# Designing a minibinder against TsaE

The target is the tRNA threonylcarbamoyladenosine biosynthesis protein TsaE from Clostridia.

Target sequence: MMITVASPEEMEKLGGRIAAMLKPGDCVFLMGDLGVGKSVLARAIARALGVEGAMPSPSFTLMIPHSGRIPVNHFDLYRLEEYGEFLAAGLDESIADDAVSLIEWPEIMEDKPVPRIEVRIERTQNENMRAVNIEFYGMEESERAHFGN

Starting binder, 94 residues: MENVSIEEKLEAIKIITELAKEHVELEYLLQEVEENPDSEEFDGIEPADIDAKKRIKAKEANKLLKKYFPELHNNLLILVPPTGFENRAKEALQ

Structure prediction before any mutation:
Amino acid sequence: MMITVASPEEMEKLGGRIAAMLKPGDCVFLMGDLGVGKSVLARAIARALGVEGAMPSPSFTLMIPHSGRIPVNHFDLYRLEEYGEFLAAGLDESIADDAVSLIEWPEIMEDKPVPRIEVRIERTQNENMRAVNIEFYGMEESERAHFGN
Amino acid sequence: MENVSIEEKLEAIKIITELAKEHVELEYLLQEVEENPDSEEFDGIEPADIDAKKRIKAKEANKLLKKYFPELHNNLLILVPPTGFENRAKEALQ
């Protein structure tokens, strides 16, 4: 599914739409190049799940847990070079059944969580616009159809 | 493989700690810029440039961490705020 986002307000609305589909134990992969808005979308999703306050990407600490209406574990795997490092850090255990996991830079992941939503954000010809590709894994067809509503 | 002097490890602690502090400062700046796109305070500041600088520092710190403190690197959940790393690394030298 492809969506065009033209403003921070539209990114916030997209985050709310994604959050409405999420249950504890669900995972969101956030992909795209530097500065395309992955962290903006991560924060939008988390706010819709009731997280308050500053939410910087944990690009050094790798994971920060947040309290919310649904708990959110925010990951940033940019500084990891291989899946073995993810496992050695015990981060697989931080993909918890009682939380939503938001994972920036998930490309090293080999055992990908299910259910998950994969979001890829790309620049367009218009520097103010983003093309957002959304794919659903381990989710029912009826659940995907409701996303459009 | 263990020929790295204590002085080299102490210097690495200083460098890693400073990189982590700079990285945290850039993380907060990036969030402020992204959330205030119309602010004149941030005119001429591109989110992509901040993000690139921030991540270069994280990668550089990780490289030094793997080289000088591999035991801490393999337990990444103890990578607390920069001051927490500094204390843990100094303890490892005892």

All structures and binding effects described here come from computation, and none has been measured.

## The binder's second helix

Assume the substitution K54F is made in the binder's second helix. The starting design has no reliably modelled position on the target, so K54 has no known partner. Is binding predicted to drop?

Result: No, it is predicted to stay about level. Trading the lysine for an aromatic ring leaves the placement uncertain, and the starting sequence remains the working design.

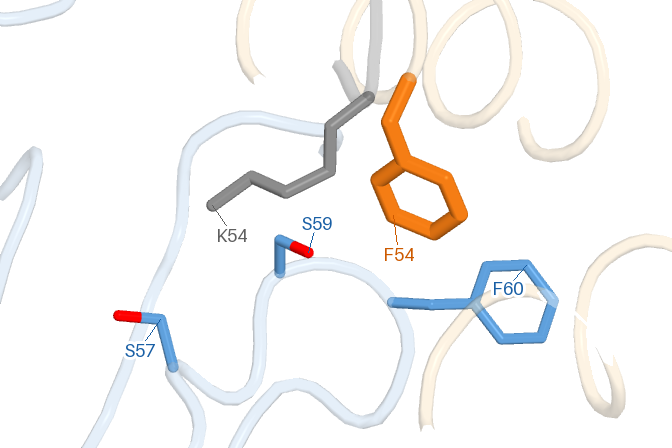
K54F is shown near target S57, S59 and F60, with the old side chain gray, the new one orange and target residues blue. Throughout, dashed lines are the polar contacts of just the one model drawn; the discussion ignores those that don't recur across predictions.

D51R reverses a charge in the same helix, again at a residue with no assignable contacts. Is this mutant predicted to improve on the working design?

Result: No, it is a predicted step backward, and D51 stays. The position may prefer an acid, but neither version docks convincingly enough for contacts to explain the result.

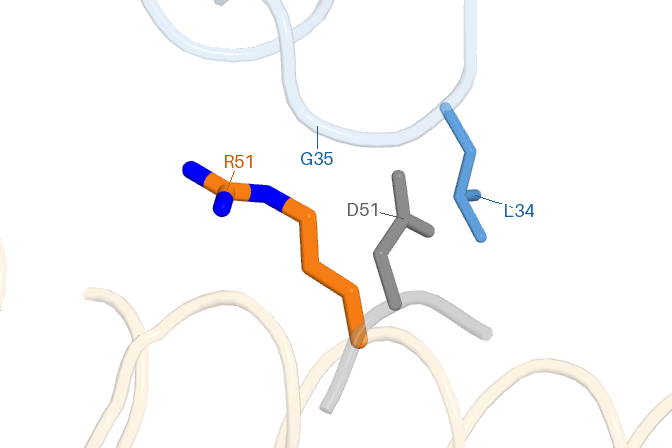
D51R is shown with target L34 and G35.

N62H replaces an asparagine farther along the helix, whose partners are also unknown. What is your call: keep, cut or indifferent?

Result: Keep, since predicted binding improves. The binder now settles into a definite position, with H62 resting against target F60 and R79 and hydrogen bonding to R79. Histidine offers both a flat ring and polar nitrogens, which probably suits this pairing of aromatic and charged neighbors. N62H joins the working design.

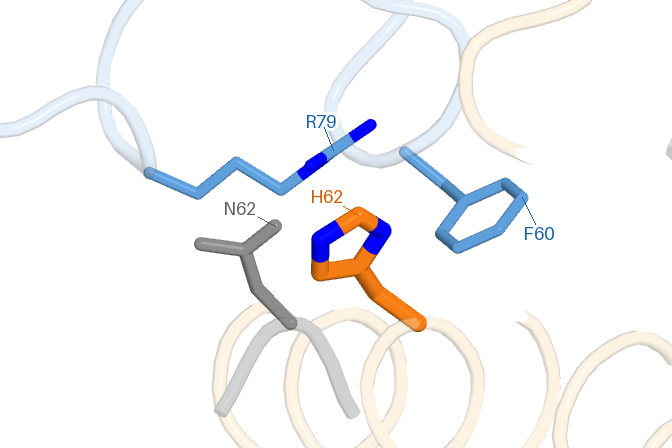
N62H is shown with target F60 and R79.

The next mutant combines A58Q and H62E in that helix. A58 touches target F60, while H62 meets both F60 and R79. True or false: this mutant is predicted to bind less tightly than the working design.

Result: True, and both substitutions are dropped. Q58 contacts target S59 and F60 and hydrogen bonds to the S59 backbone. E62 forms a salt bridge with target R79 but no longer touches F60. Losing the ring or crowding position 58 could outweigh these gains, and this mutant cannot separate the two.

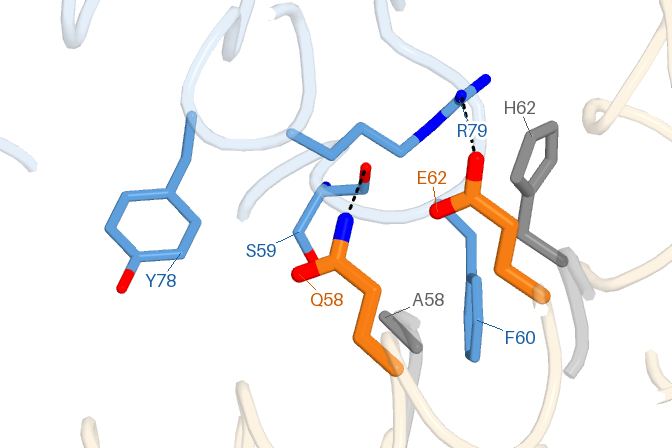
A58Q and H62E are shown with target S59, F60, Y78 and R79.

## The first helix and the edge of the site

Consider E27M, P37H and P47M together. In the first helix, E27 lies against target P56 and S57 and hydrogen bonds to the S57 backbone. Loop residue P37 touches target P8, and P47 in the second helix grazes target G35. You need a binder at least as good as the working design. Does this one clear the bar?

Result: No, it is predicted to fall short and is set aside. None of the new residues holds a contact. The binder shifts, bringing its F42 onto target S7, P8 and M11, while its Q31 and E34 lose target R43. Methionine cannot replace the carboxylate's hydrogen bond, a plausible cost, though removing the prolines may also matter.

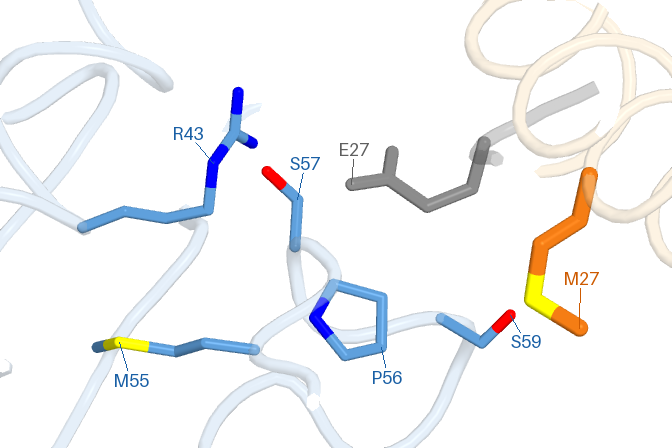
E27M is shown with target R43, M55, P56, S57 and S59.

## Facing target F60 and Y78

Suppose A58L alone enlarges the alanine that touches target F60. Is binding predicted to drop?

Result: Yes, it is predicted to drop, so A58 stays. Leucine reaches target S59, F60 and R79, yet the wider contact does not help. Together with the earlier glutamine mutant, this suggests that the helix needs a small residue here to sit comfortably against the target.

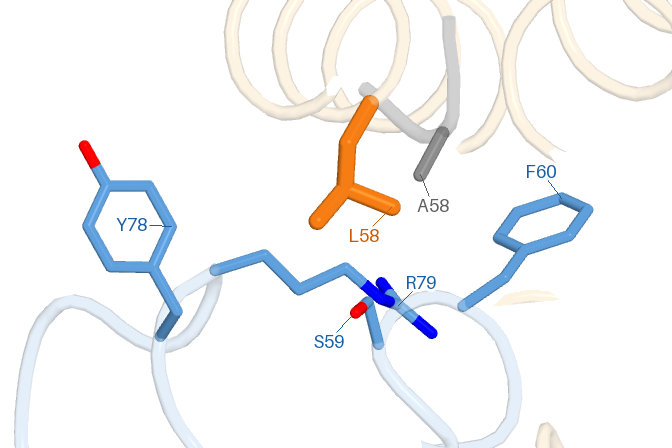
A58L is shown with target S59, F60, Y78 and R79.

Now take R55V with L79M. In the second helix, R55 forms a salt bridge with target D76 and leans on target Y78. The binder's loop residue L79 only brushes target T61. Would you expect an improvement on the working design?

Result: No, the prediction is worse, and neither is kept. V55 contacts target L34 and Y78 but cannot pair with D76, and M79 merely skims target T61 and I64. Binder A58 also loses target F60. Removing the polar partner of D76 is a likely cost, although it is not tested alone.

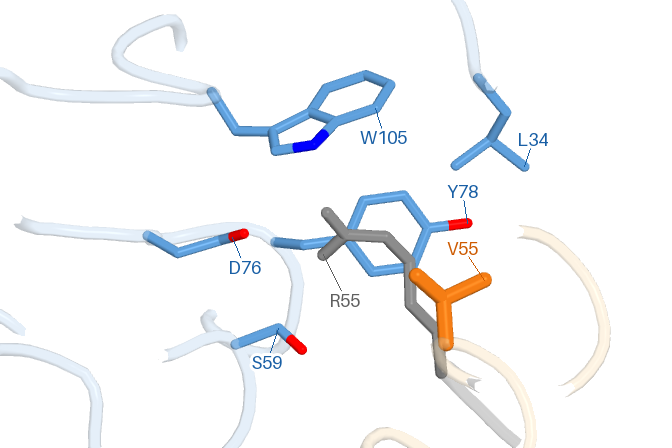
R55V is shown with target L34, S59, D76, Y78 and W105.

D51E and L79D come next. In the docked working design, D51 touches target L34 and hydrogen bonds to the backbone of target G35, while L79 still just brushes target T61. Keep, cut or indifferent?

Result: Keep, as binding is predicted to improve, and both enter the working design. E51 preserves the aspartate's contacts. D79 nestles against target F60 and T61, hydrogen bonding to the backbone of both and to the T61 side chain. A carboxylate can accept bonds that leucine cannot, which may explain the gain, but the longer reach of E51 could contribute too.

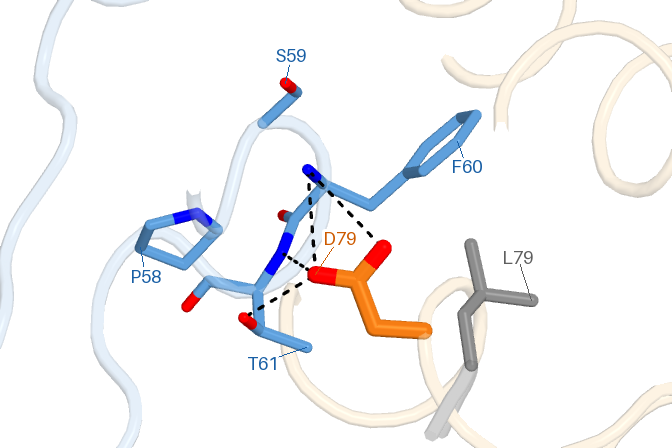
L79D is shown with target P58, S59, F60 and T61.

A58L returns with V80P and P81S. A58 touches target F60, while the binder's loop residues V80 and P81 have no lasting contacts. True or false: predicted binding is weaker than the working design's.

Result: True, by a wide margin, and the mutant is discarded. L58 again meets target S59, F60 and R79, P80 touches target T61, and S81 finds no partner. The binder moves, and its H23 loses a hydrogen bond to target S59. Leucine was already unfavorable alone, and relocating a proline may add to the damage by reshaping the loop.

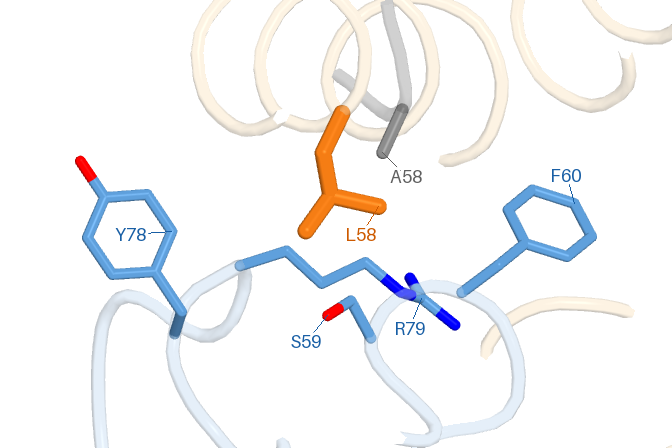
A58L is shown with target S59, F60, Y78 and R79.

## Both helices and the loop beyond them

Consider H23L with N75H. In the first helix, H23 rests on target S59 and F60 and hydrogen bonds to S59. Loop residue N75 makes no regular contact. Is this mutant at least as good as the working design?

Result: Yes, it is predicted to match it roughly, and the working design stays unchanged. L23 retains only target F60, and H75 engages nothing. A shift brings binder I16 and A20 onto F60 but takes binder A48 off target L34. The gains and losses may simply cancel.

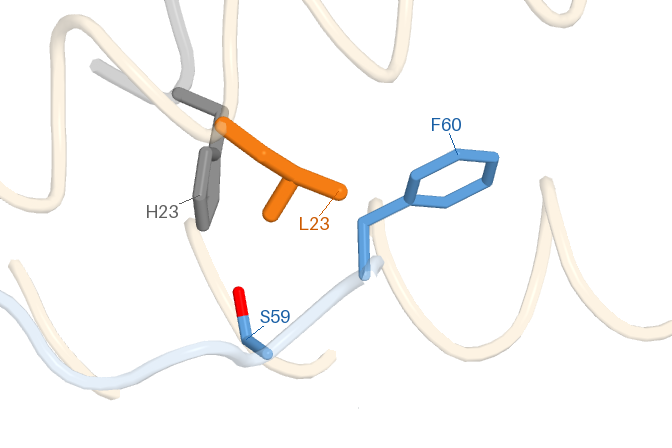
H23L is shown with target S59 and F60.

Imagine introducing E35D, A52V and N75Q. In the first helix, E35 forms a salt bridge with target R43. A52 in the second helix grazes target L34, and N75 has no partner. Is binding predicted to fall?

Result: Yes, it is predicted to fall steeply, and all three are dropped. V52 sits against target L34, but D35 and Q75 hold no contacts. The binder shifts, and its Q31 also leaves target R43. Aspartate may be too short for the salt bridge, though added bulk at position 52 could also displace the binder.

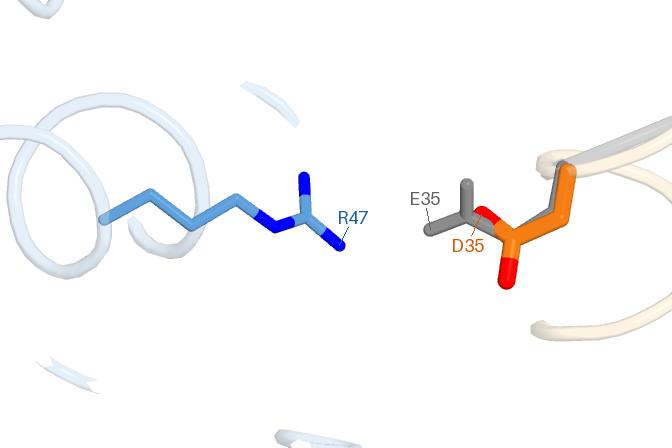
E35D is shown with target R47, with the old binder laid onto the new pose.

Next come Q31R, A48Y and A52W. In the first helix, Q31 touches target R43 and hydrogen bonds to the backbone of target M55. A48 contacts target L34, which A52 barely reaches. Is this a predicted improvement?

Result: No, it is predicted to be a setback and is not kept. Y48 covers target L34 and G35, and W52 meets target L34, Y78 and W105. However, R31 loses its contacts, and as the binder shifts, its E27 and E34 give up contacts too. The rings may pry the first helix away, or R31 may be repelled by target R43.

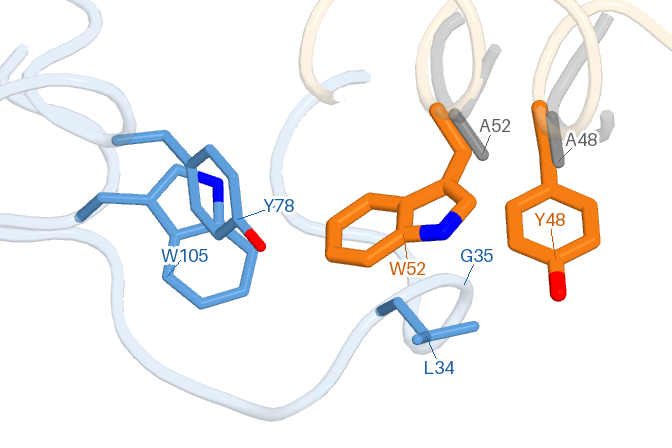
A48Y and A52W are shown with target L34, G35, Y78 and W105, with the old binder laid onto the new pose.

Another mutant combines H23I, E27D and R55Y. H23 contacts target S59 and F60, hydrogen bonding to S59. E27 touches target P56 and bonds to the backbone of target S57. R55 pairs with target D76 and leans on target Y78. Would you keep it, cut it or be indifferent?

Result: Keep it, because predicted binding improves, and all three are carried forward. I23 lies against target S59 and F60, and D27 now hydrogen bonds to the side chain and backbone of S59. Y55 fits among target L34, S59, D76, Y78 and W105, hydrogen bonding to D76 and W105.

Unlike valine, tyrosine offers a broad ring while still giving D76 a polar partner. That is a plausible reason, but no substitution here is isolated. The binder also shifts, placing its I16 and A20 on target F60 and moving its D79 out of contact.

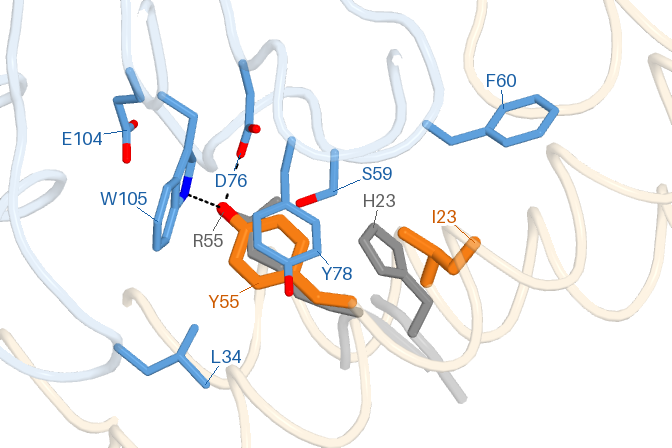
R55Y and H23I are shown with target L34, S59, F60, D76, Y78, E104 and W105.

## The binder loop near target T61

D79M replaces the loop aspartate, which now has no stable partner. True or false: the mutant is predicted to bind less tightly.

Result: False, predicted binding is roughly equal, and D79 is retained. M79 only brushes target T61, and binder I78 slips off target M63. In this arrangement, position 79 appears to contribute little.

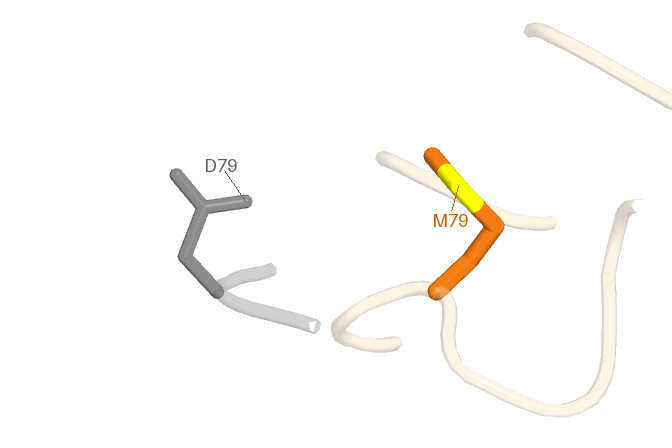
D79M is shown with the old binder laid onto the new pose and no target residue close enough to draw.

N75E adds a negative charge at a loop residue that has no regular target contact. Does this mutant meet the standard of the working design?

Result: Yes, it is predicted to be about even, so N75 stays. E75 finds no partner either, and binder I78 again loses target M63 without a clear penalty. The new charge is probably too far from the target to matter.

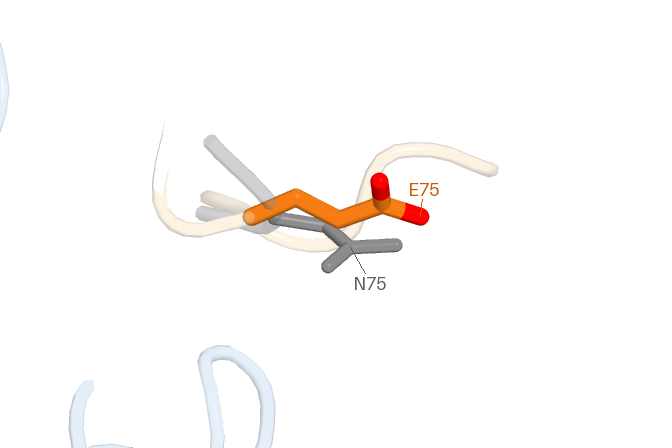
N75E is shown with no target residue close enough to draw.

## What TsaE wants from a binder

The best design carries H23I, E27D, D51E, R55Y, N62H and L79D. It has a confidently modelled interface and is predicted to bind far better than the start.

Final sequence: MENVSIEEKLEAIKIITELAKEIVELDYLLQEVEENPDSEEFDGIEPADIEAKKYIKAKEAHKLLKKYFPELHNNLLIDVPPTGFENRAKEALQ

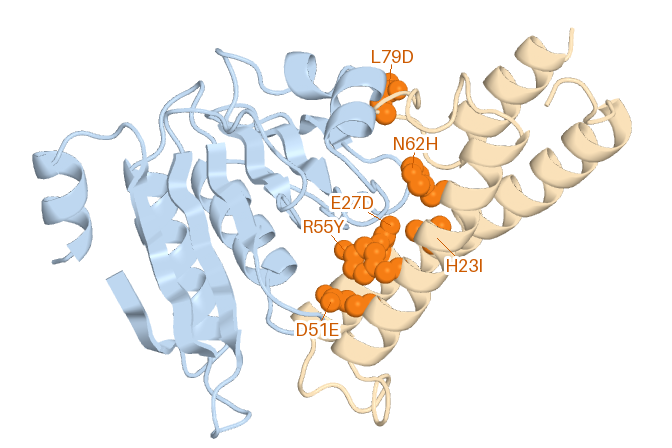
The final complex is shown with the target pale blue, the binder pale orange and side chains that differ from the start as orange spheres.

The predictions favor surrounding target F60 with nonpolar side chains, here binder I16, A20, I23, A61, L65 and F85. They favor histidine at binder position 62, the only substitution that helps when tested alone. It ends up hydrogen bonding to target R79 and E85, while nearby binder K66 pairs with target E81 and E85. At position 55, the favored design has a ring with a polar tip, fitting against target L34, Y78 and W105 and bonding to D76.

Polar residues hold the rest of the modelled interface. Binder D27 bonds to target S59, Q31 to the target M55 backbone and E51 to the target G35 backbone. The binder's long acids E34 and E35 pair with target R43, and E35 also reaches R47. Binder positions 75 and 79 seem tolerant in the final arrangement.

The predictions argue against enlarging binder A58 or placing arginine at 51. With less certainty, because these substitutions come in groups, they disfavor bulk at 48 and 52, arginine at 31, a shorter acid at 35, glutamate at 62, purely nonpolar residues at 27 and 55, and removing or moving the prolines. Touching more of the target does not by itself improve predicted binding, especially when existing polar contacts are lost.